The target is a bacterial DUF3850 domain-containing protein.

Target sequence: MVKHREHVLKILPEFYQPVVDHKKPFEIRKNDRNFKVGDYVKLREYAPWLDGYTGNEAVEQITYMTDYHQEPGYVVLGMELMFADTPNPGRV

Starting minibinder: ESLEEIYLKMSPDERWKFIKKIGVRAIVAILAAAKKTKDPKQAKKLKKMGKAGIPFLKDFAKKYFGKSLDDKDLKKLLSLLQ

Co-folded model of the target and the binder:
Amino acid sequence: MVKHREHVLKILPEFYQPVVDHKKPFEIRKNDRNFKVGDYVKLREYAPWLDGYTGNEAVEQITYMTDYHQEPGYVVLGMELMFADTPNPGRV
Amino acid sequence: ESLEEIYLKMSPDERWKFIKKIGVRAIVAILAAAKKTKDPKQAKKLKKMGKAGIPFLKDFAKKYFGKSLDDKDLKKLLSLLQ
């Protein structure tokens, strides 16, 4: 029986917005979390110029994963947006 | 070290080059996987995913860097959609 985990990651505002707009279909990440297809990723929007999290977040599910032609230790994660909670859409 | 941390350490010129490189590689990887996948439904999903990466990268380049994908990269990506 496979248990799916939820991984919590930071995402910059310029990458967050395309995710919630359904325009960014994948993530490129260092696989230091042992990602698996079926796992969930919570992307918490972090704005370094505000020195903090904006309060916006999205949860995606990993639907595909490959390291083909990627830098060592990096993977491409195909993703499907499950939901987004964007209480502060103009803050960035 | 995350990609965000690496990206934030870069100069603006280096950021565009970095995003283009990783973005084109990711699209190539997904479209190549689509061609190798025997299940027609999975192949269609992967092709759609990789195809969506092209307008994403073009819009991102224009919005944040005032750049466009060069013709070489665009031709390569479009050829993989065949």

Every structure and binding effect described here is computed, with nothing measured in the lab.

## Round 1: L3V and M49F

Mutating the binder with L3V and M49F brings a large predicted loss. Val3 still touches the target's Tyr74, as leucine did. Met49 lay against the target's Pro25 and Gly78, but Phe49 keeps only Gly78, so a rigid ring may fit here less well than a flexible chain.

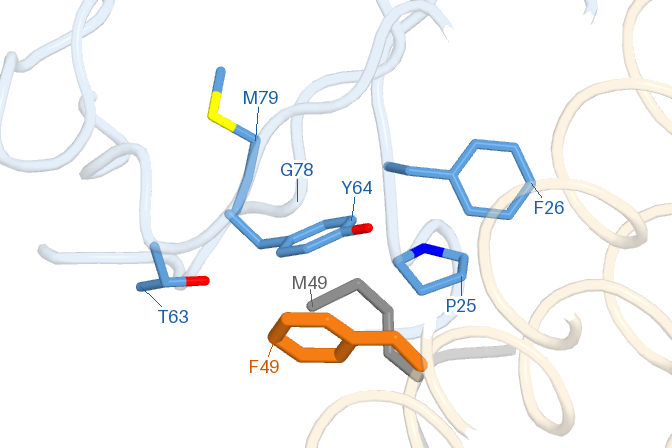
M49F near the target's Pro25 and Gly78, with the old side chain gray, the new one orange and target residues blue. Dashes in these pictures mark polar contacts in a single prediction; some don't hold up in repeat predictions, and the text doesn't count them.

## Round 2: A52I and L78E

A52I with L78E scores above the starting design and becomes the parent sequence. Ala52 reached only the target's Pro25, while the longer isoleucine also meets Lys23. That added contact may help, though binder position 78, which makes no lasting target contact before or after, could contribute indirectly.

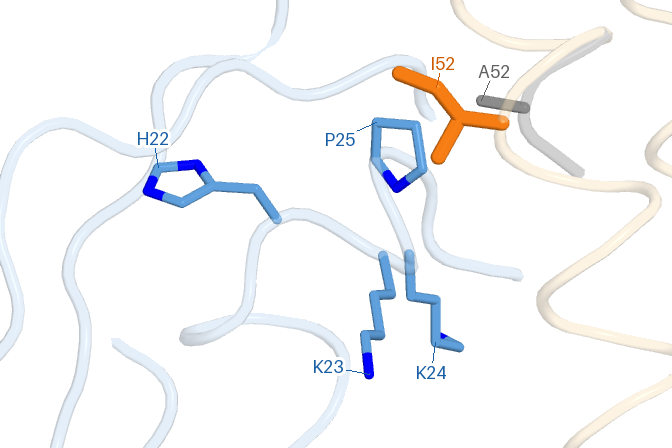
A52I beside the target's Lys23 and Pro25.

## Round 3: L3Y and A26R

L3Y and A26R score far below the parent sequence, and the binder's position on the target becomes uncertain. Leu3 only grazed the target, but Ala26 nestled against its Phe26, Ile28 and Val76. A long, charged arginine is probably hard to accommodate on that hydrophobic patch.

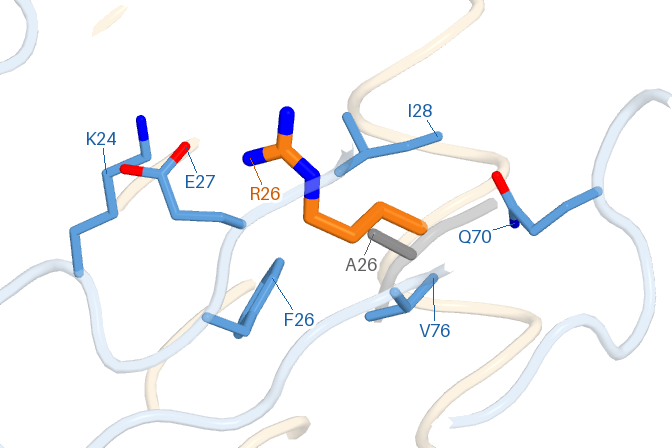
A26R with the target's Phe26, Ile28 and Val76.

## Round 4: F56W and K72I

F56W plus K72I leaves the prediction essentially unchanged, so the parent sequence stays. Trp56 keeps phenylalanine's contacts with the target's Pro18, Lys23 and Lys24 and adds Phe15 and Phe26. Binder position 72 remains off the interface. There seems to be room for a larger ring, without an evident reward.

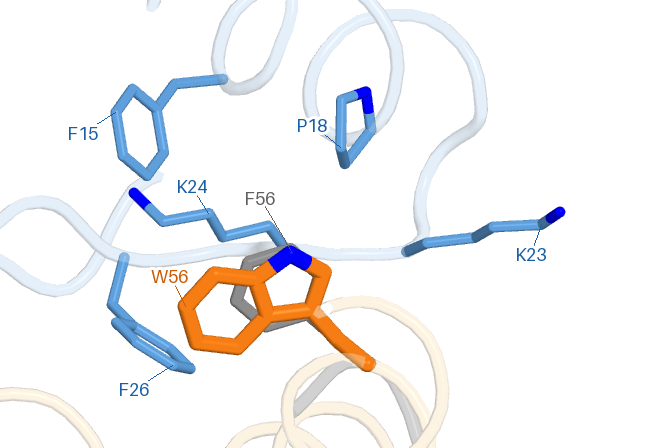
F56W among the target's Phe15, Pro18, Lys23, Lys24 and Phe26.

## Round 5: E4D and I27Y

A large predicted loss follows E4D and I27Y. Glu4 lay along the target's Lys10 and Leu12 and formed a salt bridge with Arg29. Aspartate, one carbon shorter, trades all that for a hydrogen bond to the backbone of Ile11, a possibly poor exchange. Tyr27 leans more firmly on the target's Phe26 than isoleucine did.

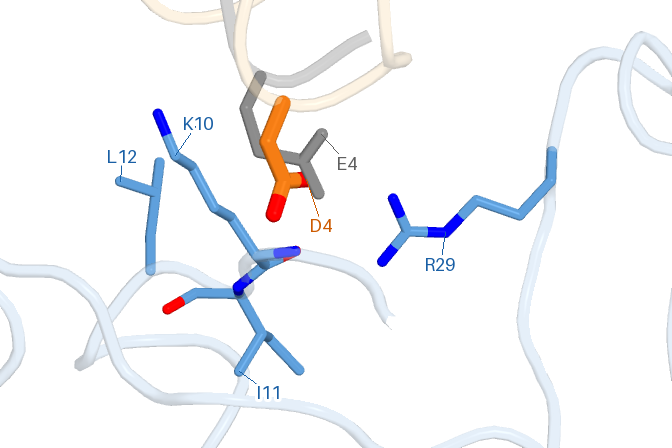
E4D near the target's Lys10, Ile11, Leu12 and Arg29.

## Round 6: A33G and I52K

Together, A33G and I52K give a predicted gain and are carried forward. Lys52 keeps isoleucine's contact with the target's Pro25, leaves Lys23 and hydrogen-bonds to the backbone of His22. Its mix of carbon chain and polar tip may suit this spot. Gly33 merely brushes the target's Tyr64, where alanine rested.

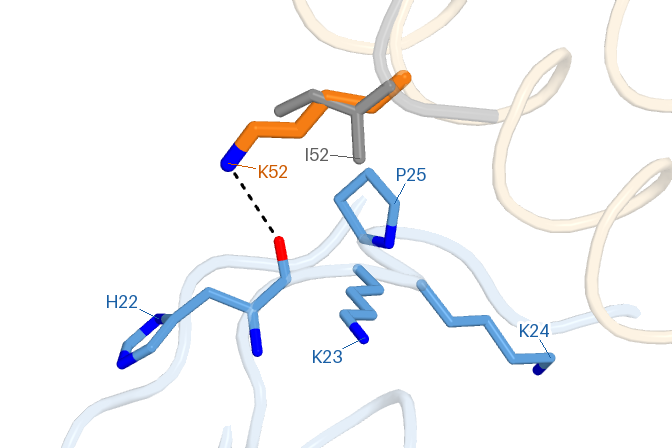
I52K beside the target's His22 and Pro25.

## Round 7: K45R and Y64E

K45R and Y64E score level with the parent sequence and are not kept. Arg45 just reaches the target's Thr63, where lysine had no stable contact. The binder's Glu64 sits against the target's Glu14 as tyrosine did, suggesting the ring is dispensable.

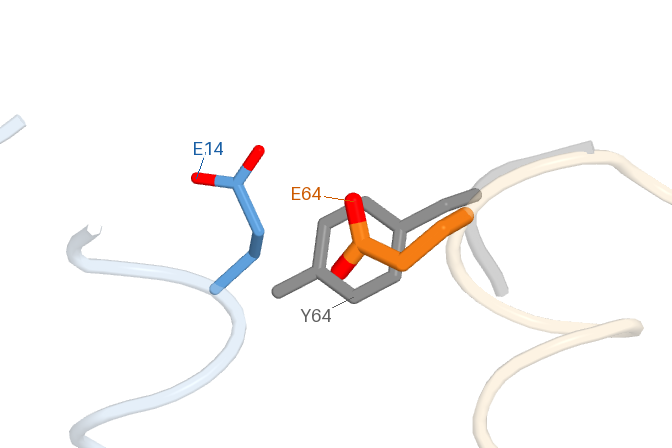
Y64E next to the target's Glu14.

## Round 8: A26G, K52S and G53L

The trio A26G, K52S and G53L falls far below the parent sequence. Without alanine's methyl group, Gly26 loses the target's Phe26 and only skims Ile28 and Val76. Ser52 gives up both of lysine's contacts. Leu53 reaches the target's Pro25 and Phe26, but the binder's Ile27 loses Phe26, which may signal crowding.

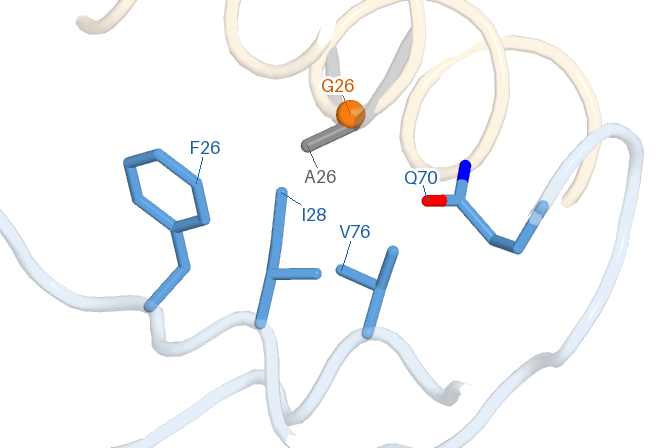
A26G facing the target's Phe26, Ile28 and Val76.

## Round 9: E4M, I19R and G53L

With E4M, I19R and G53L, the predicted loss is large. Met4 touches the target's Lys10, Leu12 and Tyr46 but cannot pair with Arg29. Arg19 puts a charge where isoleucine met the target's Phe15. As Leu53 settles on the target's Phe26, the binder's Ile27 and Ile30 both lose that ring, again suggesting crowding.

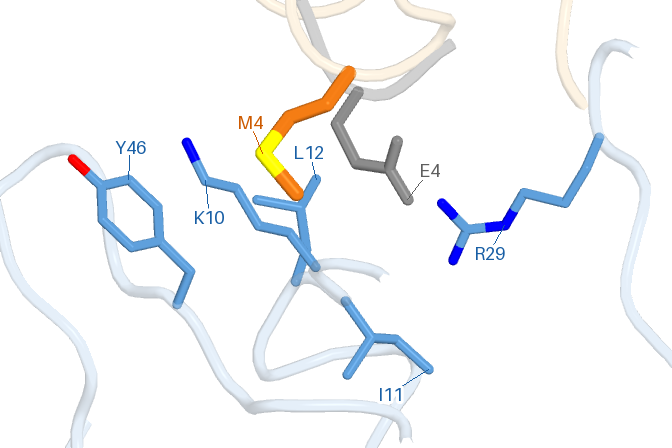
E4M among the target's Lys10, Leu12, Arg29 and Tyr46.

## Round 10: L46V and M49F

L46V and M49F score below the parent sequence. Val46 still meets the target's Tyr64, while Phe49 keeps Pro25 and Gly78 and adds Tyr64 and Met79. These contacts do not explain the drop, though both designs carrying Phe49 have now lost ground.

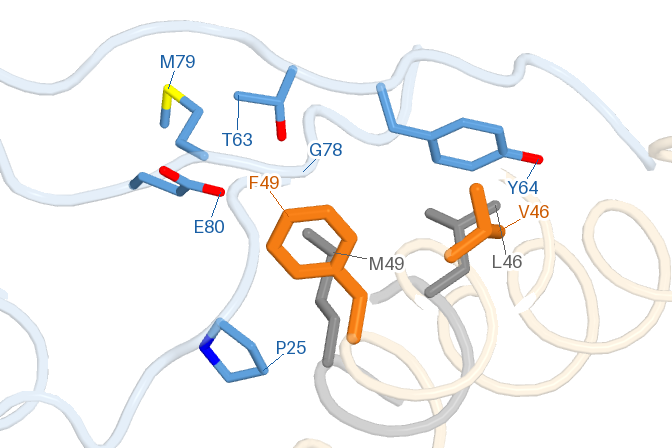
M49F and L46V near the target's Pro25, Tyr64, Gly78 and Met79.

## Round 11: K52R and F56Y

Neither a gain nor a loss is predicted for K52R with F56Y, and the parent sequence stands. Arg52 reproduces lysine's hydrogen bond to the target's His22 backbone and its contact with Pro25. Tyr56 keeps the target's Pro18 and Lys24 and adds Lys23 and Phe26. Both swaps preserve the basic chemistry, which may explain the tie.

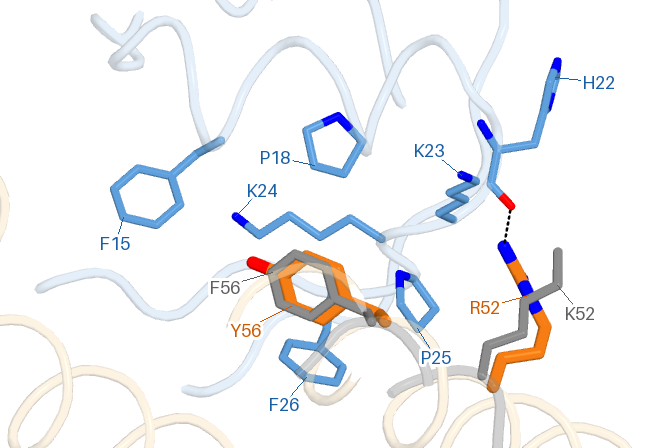
F56Y and K52R near the target's Pro18, His22, Lys24 and Pro25.

## Round 12: E4G, G33E and M49Q

E4G, G33E and M49Q produce a large predicted loss. Gly4 loses the salt bridge to the target's Arg29 and most of the contact with Leu12. Glu33 grazes the target's Thr66 instead of Tyr64. Polar Gln49 only skims the target's Pro25 and Gly78, where methionine sat firmly. The looser packing is a plausible cause.

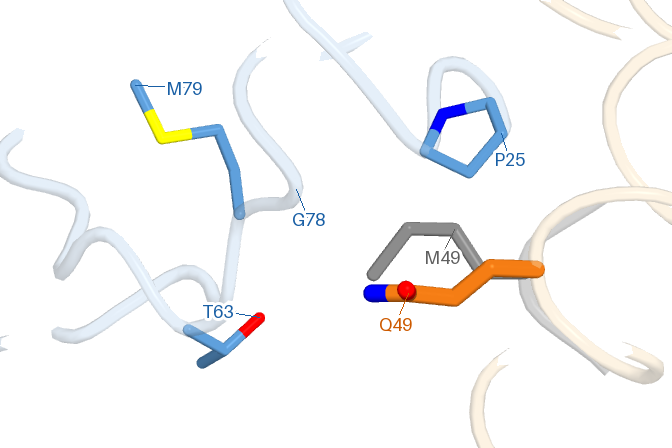
M49Q near the target's Pro25, Thr63, Gly78 and Met79.

## Round 13: E4S, R25Y and I30V

Combining E4S, R25Y and I30V scores below the parent sequence. Two salt bridges disappear: Ser4 keeps the target's Leu12 but not Arg29, and Tyr25 touches His69 but gives up Glu71. The smaller Val30 holds the target's Phe26 and loses Val76. Any of these could account for the decline.

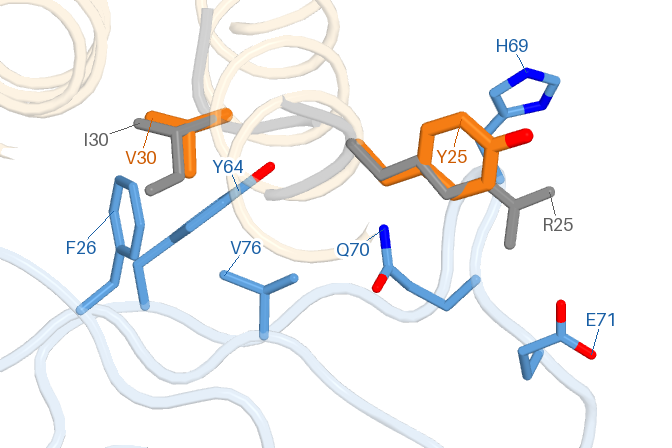
R25Y and I30V with the target's Phe26, His69, Glu71 and Val76.

## Round 14: Y7S and I27L

Y7S and I27L come out about even with the parent sequence and are set aside. Ser7 abandons tyrosine's contacts with the target's Leu12 and Phe15, though the binder's Glu5 and Glu4 pick these up, perhaps compensating. Leu27 stays on the target's Phe26. Glu4 also loses its bridge to Arg29, so that pairing seems not to be essential.

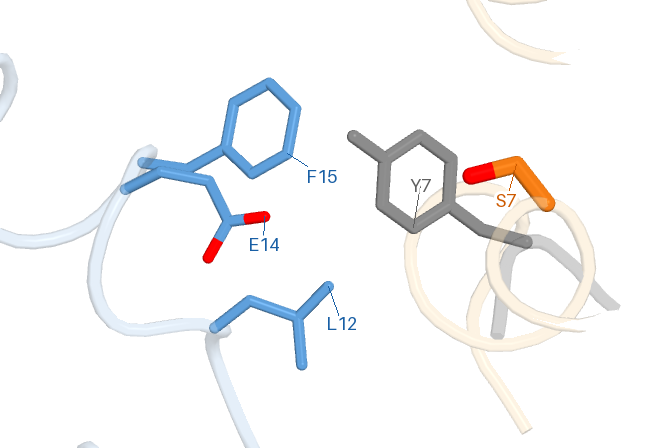
Y7S near the target's Leu12 and Phe15.

## Round 15: G23D, G53A and Y64E

G23D, G53A and Y64E deliver a predicted gain, making a new parent sequence. Asp23 touches the target's Phe26, which glycine did not. Ala53 rests on the target's Pro25 and Phe26 without displacing its neighbors. Glu64 stays by the target's Glu14 and adds a salt bridge to Arg91. Since Y64E was part of a tie in round 7, the benefit may depend on its companions.

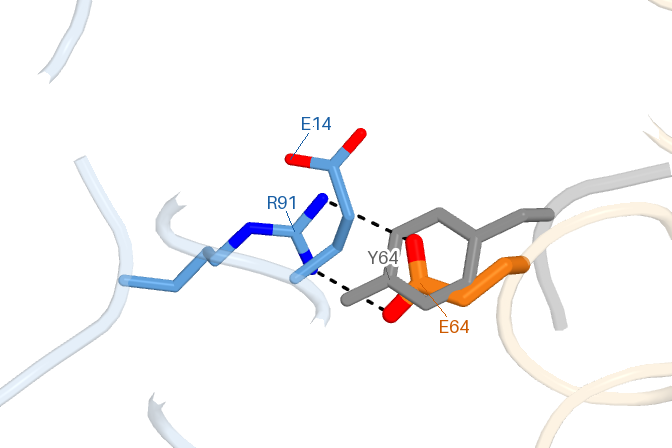
Y64E with the target's Glu14 and Arg91.

## Round 16: L8Y and A53L

The pair L8Y and A53L scores far below the parent sequence. Tyr8 keeps the target's Pro48 but swaps Leu12 for Trp49. Leu53 reaches the same target residues as alanine, Pro25 and Phe26. All three designs with Leu53 fare badly, suggesting it is too bulky, although it never appears alone.

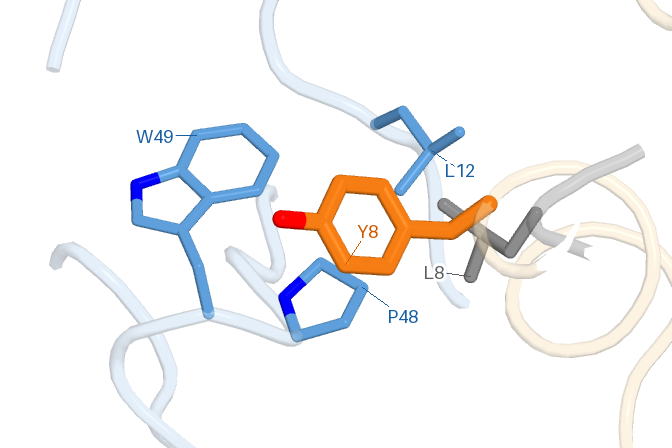
L8Y near the target's Leu12, Pro48 and Trp49.

## Round 17: R25S and A29L

R25S and A29L lead to a predicted loss. Ser25 hydrogen-bonds to the target's Gln70 but forfeits arginine's salt bridge with Glu71. Leu29 stays on the target's Tyr68, while the binder's Ala32 loses it, perhaps pushed away by the larger neighbor. The bridge from Glu64 to the target's Arg91 goes too.

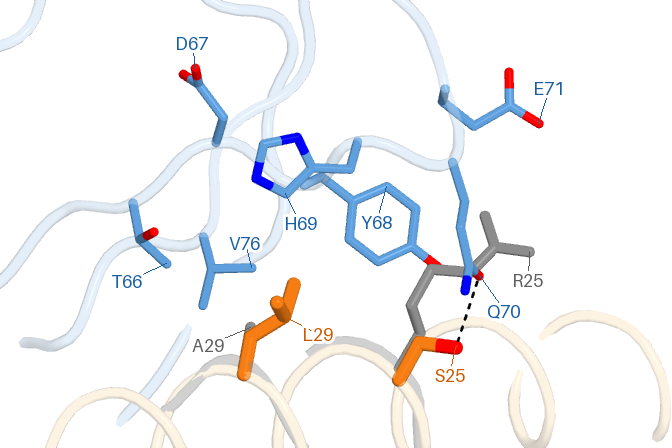
A29L and R25S near the target's Tyr68, Gln70 and Glu71.

## What this target wants

The best design comes from round 15 and scores far above the start, with a confidently modelled interface. It differs from the start by G23D, A33G, A52K, G53A, Y64E and L78E.

Final sequence: ESLEEIYLKMSPDERWKFIKKIDVRAIVAILAGAKKTKDPKQAKKLKKMGKKAIPFLKDFAKKEFGKSLDDKDLKKLESLLQ

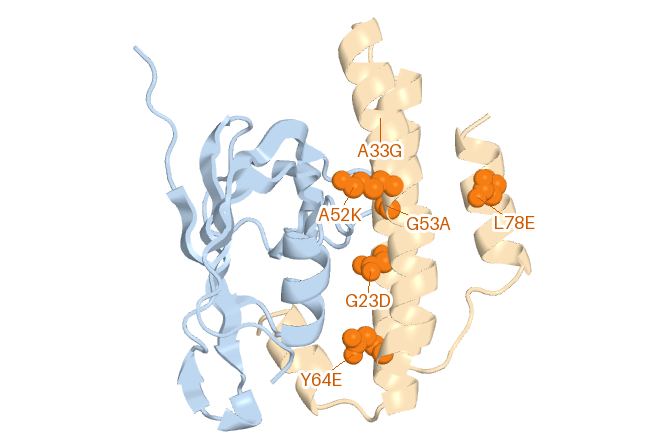
The final complex, with the target pale blue, the binder pale orange and side chains that differ from the start as orange spheres.

Because mutations always came in groups, each position's preference is an inference. The predictions favor a close-fitting hydrophobic center over the target's Pro25, Phe26, Ile28 and Val76. On the binder, that means alanine at 26 and 53, isoleucine or leucine at 27, isoleucine at 30 and flexible methionine at 49. Nearby, Ala29 and Ala32 meet the target's Tyr68, and Leu46 its Tyr64. Binder position 56 accepts phenylalanine, tyrosine or tryptophan, while Leu8, Ile19 and Phe60 cover the target's Leu12 and Phe15.

Around this center, the predictions favor long, charged side chains: lysine or arginine at 52 for the target's His22 backbone, Arg25 for its Glu71, and Glu4 near its Leu12 and Arg29. Glu64 can pair with the target's Arg91, though its own contribution is uncertain.

The changes to avoid are those that recur in predicted losses: leucine at 53, phenylalanine at 49, and replacing Glu4, Arg25 or Ala26. Extra contacts from a larger side chain often bring no gain, so fit appears to matter more than bulk.